Q: What is the starting design, and how does it sit on its target?

A: It is an antibody Fv against an oxygen-insensitive NAD(P)H nitroreductase from Bacteroidota.

Target: MNFLDLAKRRYATKKYDATKKISAAQIEELKAIIRLSPSSINSQPWKFTFVTNEKVKAKLAAQSYTNENSINDVGLVVVFSVMEDIEHFEARNISILPEGWIKGFYEPLVRARGEQATKSWMENQVYLSLGYFLSACISLGLDATPMEGIDRQAYKAILGQEGYAPLFVVTVGYADHTDTAHPTVSPKTRFELEEIIESI

Starting design: VH: QVQLQQSGAELVKPGASVKISCKASGVTFKYGSINWVKQRPGKGLEWIGQIAPEFGITNYNGKFKGKATLTADKSSSTAYMQLSSLSSEDSAVYFCARIDFRKLESRMTYWGQGTSVTVSS VL: DIQMTQTTSSLSASLGDRVTISCRASQDIYDFLNWYQQKPDGTVKLLIYYADNLQSGVPSRFSGSGSGTDYSLTISNLEQEDIATYFCQQTYDYPKTFGGGTKLEIK

Folding the sequences together gives this model.
């Protein structure tokens, strides 16, 4: 199946079949894939927390506003987090890069713009990995939905996560055949090609 | 006072392996890397690779991938380089040198005394 | 790999002379170049980093210059203790390659 077909098939799944769970083999494959996510200058300012434990999932679900049912119903949720401390990020991740990348790109184009701009740039890398991950999920026949509607501080506390800040969570499972968000019931809508794409 | 103390000279046979050490004192491995450099007799310096022991991260010169293996023991502040499948081309003095990451600079400020490895038939 | 060339392998000079040692990169390295001194006993120390910055504790008679592909180390007022082999190194990209070295001797 080509990727255009996969792009048409995936959607923001709203109802999951709680009787179908992602397999351990699929989970291990997703871990291997997400590790290969691209990032600007290979900066990798991320941590991915794979949660299958039902008690932990239930705690996360309770802190996810309207996303509670989806989190409880899937076999896997993945919490996407970004490194909190710029100095630690620099020492651990940036300092091992070639000096030309550090002095030619990171310092003048990222760090010189200030702390807030640097943190935003790090978050952008985590969102880049999200696009990569969603594609991996549909390529394995899995339905996945990214959700920003979470209590980030509560997630951090539940996970016991030091040095990283949760940004969003992804549910990974199988869509329920009665899900009215499915494209056969609710067609995907996008702006027209000529409104968002140009060729020069 | 930062010092890098390397293990002593090695005389080894072709095909064998050798492991040399570099012990750091006056500094921890935090926010730094240990780099390894080869110098054949009468020749220049070659960068082999580096290890950032705090994080267990390594970078290798592709020429030495498969030849050199870099490891470290944080508790003893000691880095190691293992050379495998030794041949006469591996006879050299091997240096360790430390880079401090504090200002994102790639300069080898502190050097060990060197370890001579001689591969003889 | 970026190749670093020191075309002069050996250089003779007199005490008090001004000596210049050259280093050329196979591509632009944007001043990411260091200079090291190796004494006859084999000990190595850093002299210059980022093309022209003097390392702490290094005598001010040492200086670095250059840009692009062409770099130089200058020793003004040569002293006996400056007898050594001098190496350039680029740190712009991996692997961090060294020049072949220039051995400095007293006439």
């Amino acid at each position: 199946m080509n990727f255009l077909d996969l792009a048409k098939r995936r959607y923001a799944t709203k109802k999951y079949d709680a009787t179908k769970k992602i397999s351990a083999a699929q989970i291990e494959e997703l871990k291997a894939i997400i590790r290969l996510s691209p990032s600007s200058i290979n900066s990798q300012p991320w941590k991915f927390t794979f949660v299958t434990n039902e008690k932990v999932k239930a705690k996360l679900a309770a802190q996810s506003y309207t996303n509670e049912n989806s989190i409880n119903d899937v076999g896997l949720v993945v919490v996407f987090s970004v490194m909190e401390d710029i100095e630690h990020f620099e020492a651990r991740n940036i300092s091992i890069l070639p000096e030309g990348w550090i002095k030619g790109f990171y310092e003048p184009l990222v760090r010189a713009r200030g702390e807030q701009a640097t943190k935003s740039w790090m978050e952008n890398q985590v969102y880049l990995s999200l696009g990569y991950f969603l594609s991996a999920c549909i390529s394995l026949g899995l339905d996945a939905t990214p959700m920003e509607g979470i209590d980030r501080q509560a997630y951090k506390a539940i996970l016991g996560q030091e040095g990283y800040a949760p940004l969003f969570v992804v549910t990974v499972g199988y869509a329920d055949h009665t899900d009215t968000a499915h494209p056969t019931v609710s067609p995907k809508t996008r702006f027209e090609l000529e409104e968002i794409i140009e060729s020069i | 006072q930062v010092q890098l103390q390397q293990s002593g000279a090695e005389l080894v046979k072709p095909g064998a392996s050798v492991k040399i050490s570099c012990k750091a004192s006056g500094v921890t491995f935090k926010y730094g890397s240990i780099n390894w450099v080869k110098q054949r007799p009468g020749k220049g310096l070659e960068w082999i690779g580096q290890i950032a022991p705090e994080f267990g991260i390594t970078n290798y010169n592709g020429k030495f991938k498969g030849k050199a293996t870099l490891t470290a023991d944080k508790s003893s502040s000691t880095a190691y380089m293992q050379l495998s499948s030794l041949s006469s081309e591996d006879s050299a003095v091997y240096f360790c040198a430390r880079i401090d990451f504090r200002k994102l600079e790639s300069r080898m400020t502190y050097w060990g005394q060197g370890t001579s490895v001689t591969v003889s038939s | 790999d970026i190749q670093m060339t020191q075309t002069t392998s050996s250089l003779s000079a007199s005490l008090g002379d001004r000596v210049t040692i050259s280093c050329r990169a196979s591509q632009d390295i944007y001043d990411f170049l260091n200079w090291y001194q190796q004494k006859p006993d084999g000990t190595v120390k850093l002299l210059i980093y980022y093309a022209d910055n003097l390392q702490s504790g290094v005598p001010s008679r040492f200086s670095g210059s250059g840009s692009g592909t062409d770099y130089s180390l200058t020793i003004s007022n040569l002293e006996q203790e400056d007898i050594a082999t001098y190496f350039c190194q680029q740190t712009y990209d991996y692997p961090k390659t060294f020049g072949g070295g220039t051995k400095l001797e007293i006439k």

Numbering is sequential along each chain, and binder residues are marked heavy or light. Every structure and outcome here is a model's prediction, untested by experiment.

The Fv sits on a helical stretch interrupted by a loop at target I96, L97 and P98. The heavy chain's CDR-H2 covers target H88, A91, R92 and I96, and CDR-H3 reaches target S95, I102 and K103. The light chain meets the loop and target E99 and G100.

Q: In CDR-L1, light F32 rests against target E99, G100 and K103. Is light F32→R an upgrade?

A: No, a predicted downgrade. The complex has no reliable pose. Arginine could pair with target E99, but may be repelled by target K103.

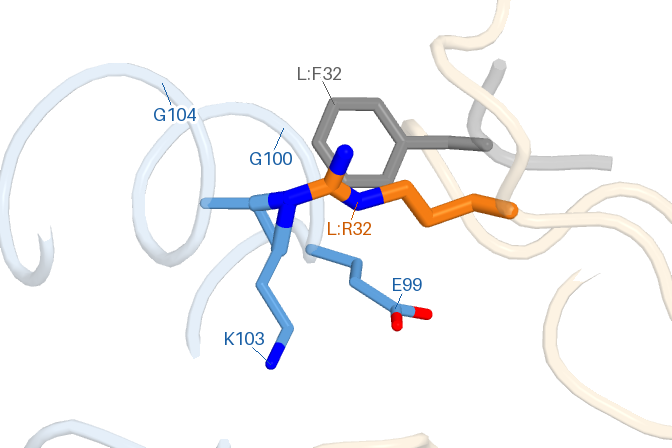
Light F32→R near target E99, G100 and K103, with the old side chain gray, the new one orange and target residues blue. Dashes in these pictures mark polar contacts in a single prediction; a bond that most other predictions lack is treated as absent in the text.

Q: Heavy F101 touches target S95 and I96, and light T91 hydrogen-bonds to target E99. Is binding impaired by heavy F101→Y with light T91→H?

A: Yes, it is predicted to be impaired, with no dependable pose. Both edits add bulk, so either might crowd the interface.

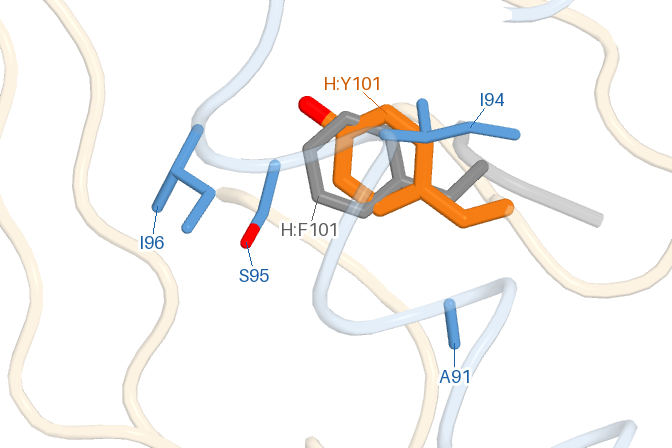
Heavy F101→Y near target A91, S95 and I96.

Q: Heavy A52, in CDR-H2, only grazes target I96. Is heavy A52→L expected to be affinity-enhancing or affinity-reducing?

A: Expected to be enhancing, and it becomes the current lead. Leucine packs against target I96, while heavy F101 trades that contact for target A91. The longer hydrophobic side chain probably fills space alanine leaves empty.

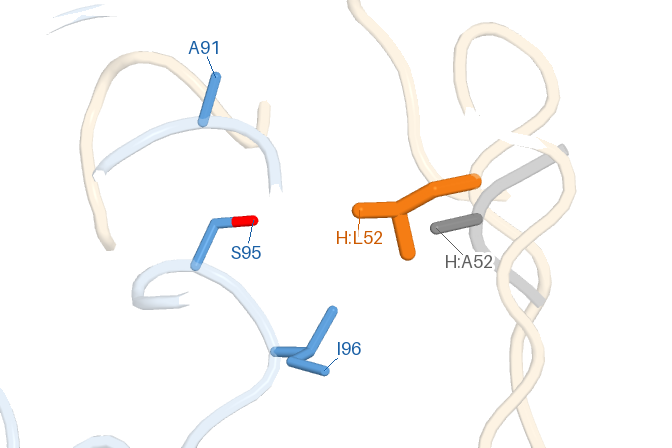
Heavy A52→L near target A91, S95 and I96.

Q: Heavy L104, in CDR-H3, lies against target I94, S95 and I102, and its backbone bonds to target K103. How does heavy L104→I change affinity?

A: It is predicted to lower it sharply, leaving no convincing pose. Isoleucine is just as hydrophobic but branches nearer the backbone, so shape seems to matter here.

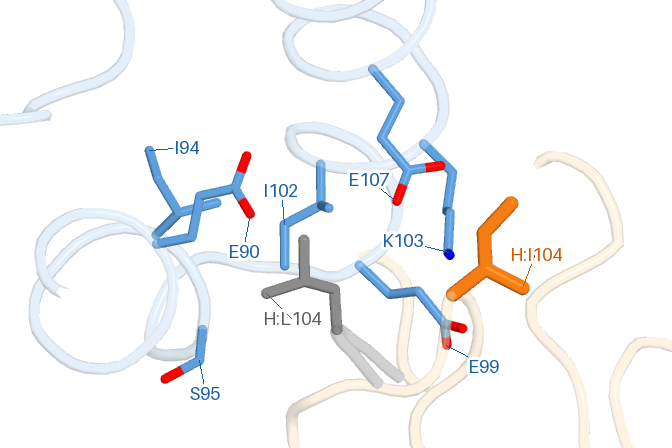
Heavy L104→I laid onto the earlier design's pose, near target I94, S95 and I102.

Q: Heavy S106 touches target E99. Light Y94 lies along target I96, L97 and P98, hydrogen-bonding to the I96 backbone. Does heavy S106→Y with light Y94→I hurt binding?

A: Yes, it hurts predicted binding. The new heavy tyrosine adds contact with target S95, but the isoleucine keeps only target P98. Losing the hydrogen bond may outweigh the gain, though neither edit is isolated.

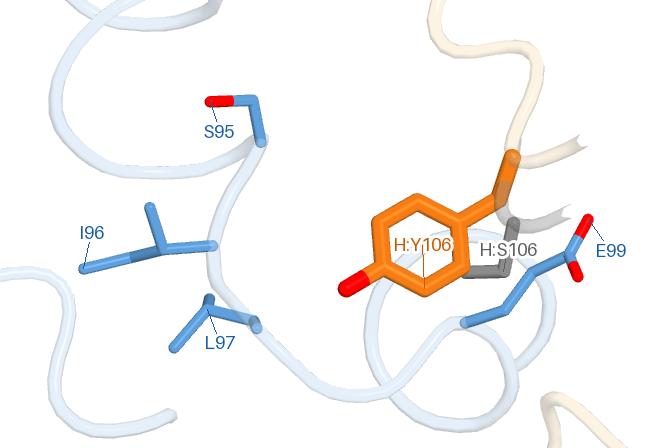
Heavy S106→Y near target S95 and E99.

Q: Evaluate heavy S106→R, at that same contact with target E99, against the current lead.

A: It probably underperforms by a wide margin, and no trustworthy pose emerges. A nearby glutamate does not guarantee a salt bridge, and arginine may be too long for this spot.

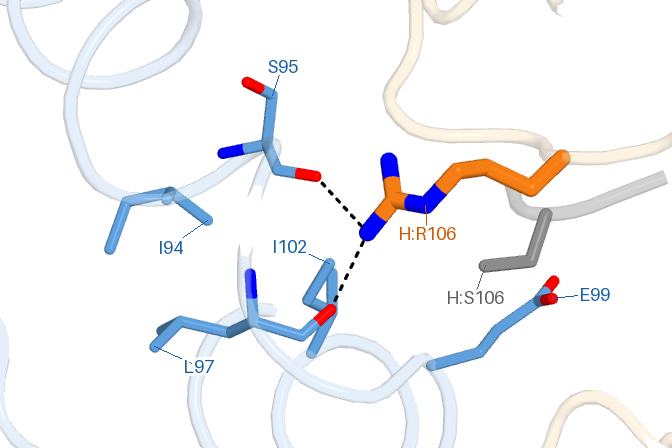
Heavy S106→R near target S95, L97 and E99.

Q: Heavy I57, in CDR-H2, contacts target R92 and I96. Is heavy I57→L an upgrade?

A: No, more of a sidegrade in the predictions, so it is not kept. Leucine retains target R92 and loses I96, suggesting that this particular contact matters little.

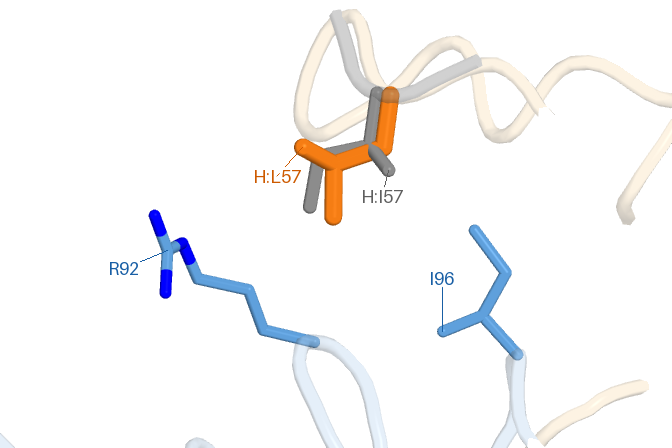
Heavy I57→L near target R92 and I96.

Q: Heavy L52 touches target I96, heavy S106 touches target E99, and light F32 covers target E99, G100 and K103. Is binding impaired by heavy L52→Y, heavy S106→H and light F32→H together?

A: Not at all; predicted binding is greatly enhanced, and all three enter the current lead. Heavy Y52 keeps target I96 and hydrogen-bonds to the target A91 backbone. Heavy H106 bonds to the target S95 backbone and, through its own backbone, to target E99. Light H32 also bonds to target E99, though light T91 loses its backbone bond there. Rings that both pack and hydrogen-bond plausibly suit this partly polar surface, but no single edit can take the credit.

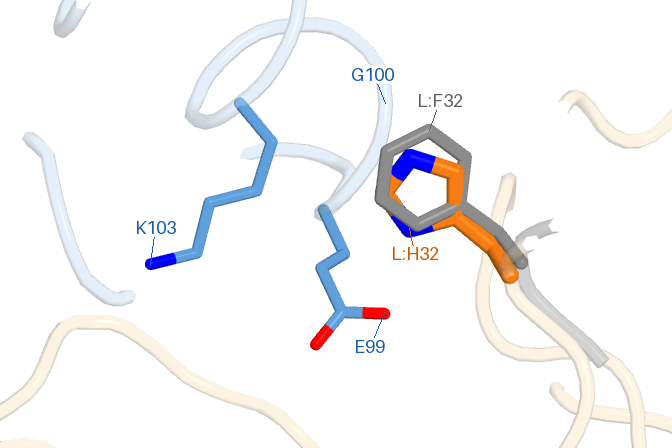
Light F32→H near target E99, G100 and K103.

Q: Heavy N59 brushes target I96, heavy R107 brushes target E99, and light Y50 packs and hydrogen-bonds with target E99. Is the combination of heavy N59→G, heavy R107→S and light Y50→F expected to enhance or reduce affinity?

A: Expected to reduce it greatly. None of the new residues holds a stable contact, the pose shifts, and heavy Y52 loses target A91. The missing tyrosine hydroxyl is one suspect, but the heavy edits could also unsettle their loops.

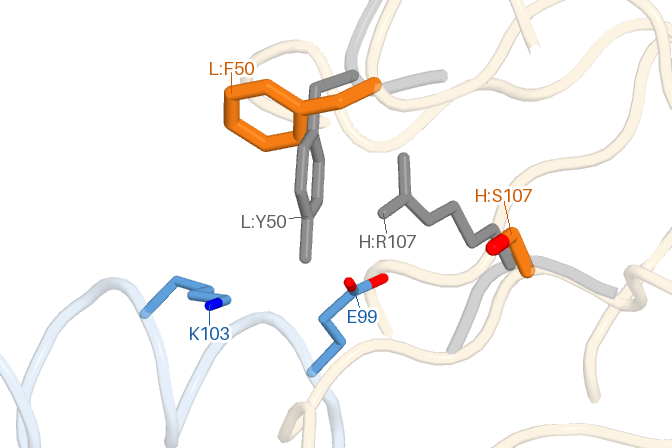
Light Y50→F and heavy R107→S near target E99 and K103.

Q: Heavy L104 now nestles among target E90, I94, S95, I102 and Y106. Light Y92 packs on target G100, and their backbones hydrogen-bond. How does heavy L104→V with light Y92→H change affinity?

A: It probably lowers it steeply. Valine loses all those neighbours and touches only target K103, while histidine keeps the backbone bond but not the packing. Valine, like isoleucine, branches early and may fit poorly, though the light edit could contribute.

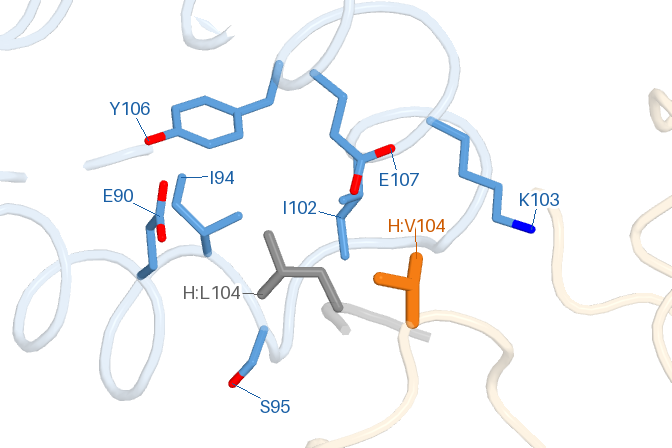
Heavy L104→V near target I94, I102, K103 and Y106.

Q: Light Y94, in CDR-L3, bonds to the target I96 backbone and packs on target I96 and P98. Does light Y94→L hurt binding?

A: Yes, the model has it hurting badly. Leucine keeps only target P98, as isoleucine did, and new contacts between light T91 and target E99 do not compensate. Tyrosine's reach and hydroxyl appear to anchor the target loop.

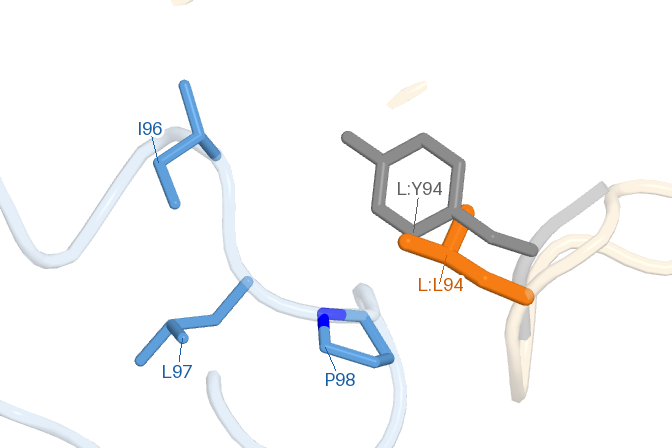
Light Y94→L near target I96, L97 and P98.

Q: Heavy F101 touches target S95, and light Y50 bonds to target E99. How does heavy F101→N with light Y50→N compare with the current lead?

A: It probably underperforms. Heavy N101 gains a hydrogen bond to target S95, but light N50 scarcely reaches target E99. Both replacements of light Y50 give up that bond, a possible cause, although neither comes alone.

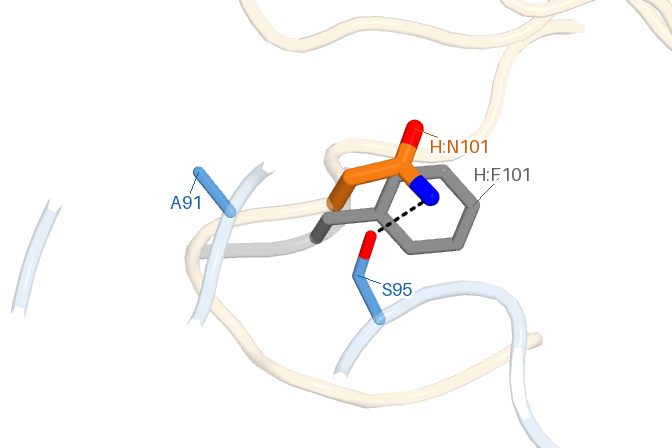
Heavy F101→N near target A91 and S95.

Q: Heavy L104 sits in its niche by target I94 and I102, and light Y92 against target G100. Is heavy L104→P with light Y92→F an upgrade?

A: No, a large predicted downgrade, without a credible pose. Proline lacks leucine's reach and constrains the backbone, making it the likelier cause, but the light edit's share is unknown.

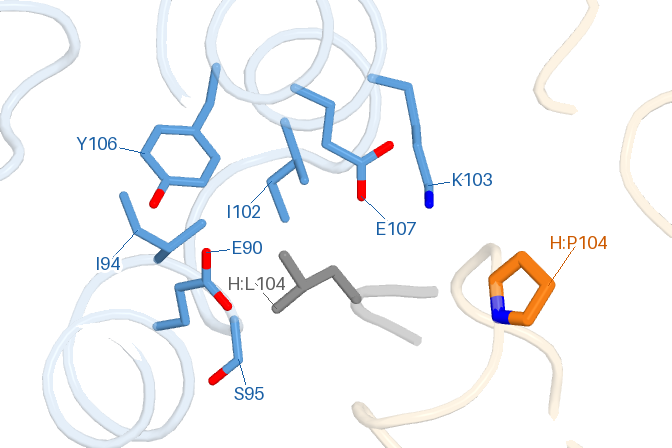
Heavy L104→P laid onto the earlier design's pose, near target I94, I102 and Y106.

Q: Heavy F101 contacts target S95. Light H32 bonds to target E99 and packs on target E99, G100 and K103. Is binding impaired by heavy F101→V with light H32→I?

A: No, it is predicted to be enhanced, and both join the current lead. Valine touches target A91, and isoleucine packs on target E99 and K103 without the hydrogen bond. Heavy Y52 moves its bond from the backbone of target A91 to that of S95, and heavy H106 gains target P98. The smaller valine may let its neighbours settle, but the contacts do not clearly explain the gain.

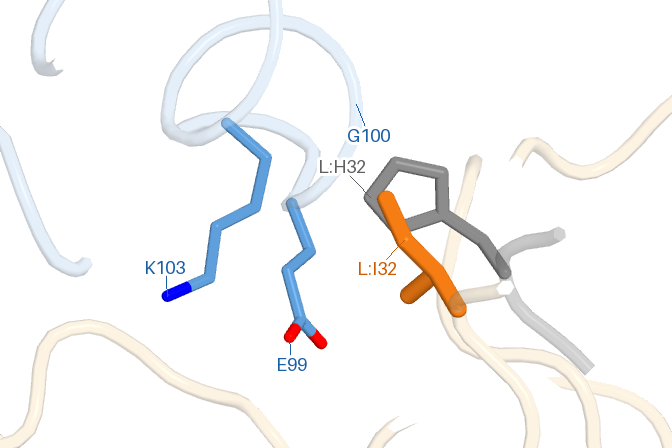
Light H32→I near target E99, G100 and K103.

Q: Light D93, in CDR-L3, only skims target P98. Is light D93→E expected to enhance or reduce affinity?

A: Expected to do neither, so it is not kept. Glutamate has the same charge and makes just as little contact.

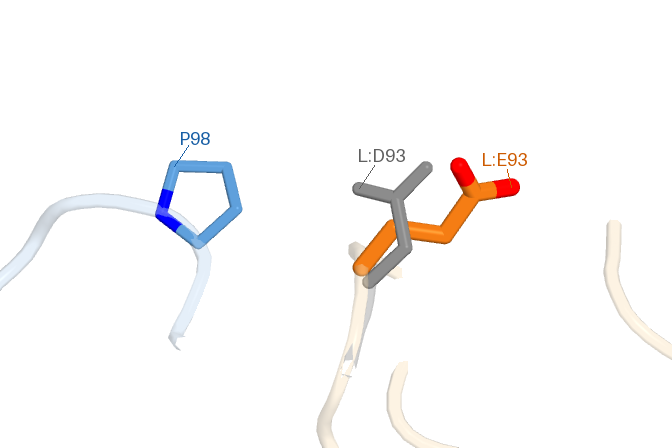
Light D93→E near target P98.

Q: Which design is best overall?

A: The one carrying heavy A52→Y, F101→V and S106→H with light F32→I. It has a confidently modelled interface and is predicted to bind far better than the start.

Final design: VH: QVQLQQSGAELVKPGASVKISCKASGVTFKYGSINWVKQRPGKGLEWIGQIYPEFGITNYNGKFKGKATLTADKSSSTAYMQLSSLSSEDSAVYFCARIDVRKLEHRMTYWGQGTSVTVSS VL: DIQMTQTTSSLSASLGDRVTISCRASQDIYDILNWYQQKPDGTVKLLIYYADNLQSGVPSRFSGSGSGTDYSLTISNLEQEDIATYFCQQTYDYPKTFGGGTKLEIK

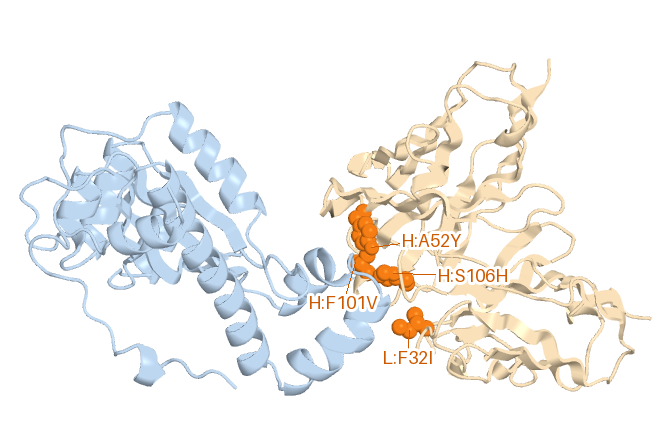
The final complex, with the target pale blue, the binder pale orange and side chains that differ from the start as orange spheres.

Q: What does this target want from a binder?

A: The predictions most clearly favor leucine at heavy 104, beside target I94 and I102, and tyrosine at light 94, bonding to the target I96 backbone. From combined edits, they also favor heavy Y52 and H106 for bonding to exposed backbone at target S95, and compact hydrophobic residues at heavy 101 and light 32.

In the final model, light T91 bonds to target E99, light Y92 holds target G100, heavy F55 covers target A91 and R92, and heavy E105 forms a salt bridge with target K103. Light Y50 also looks worth keeping.

The predictions disfavor arginine at light 32 or heavy 106, early-branching residues or proline at heavy 104, and aliphatic replacements for light Y94.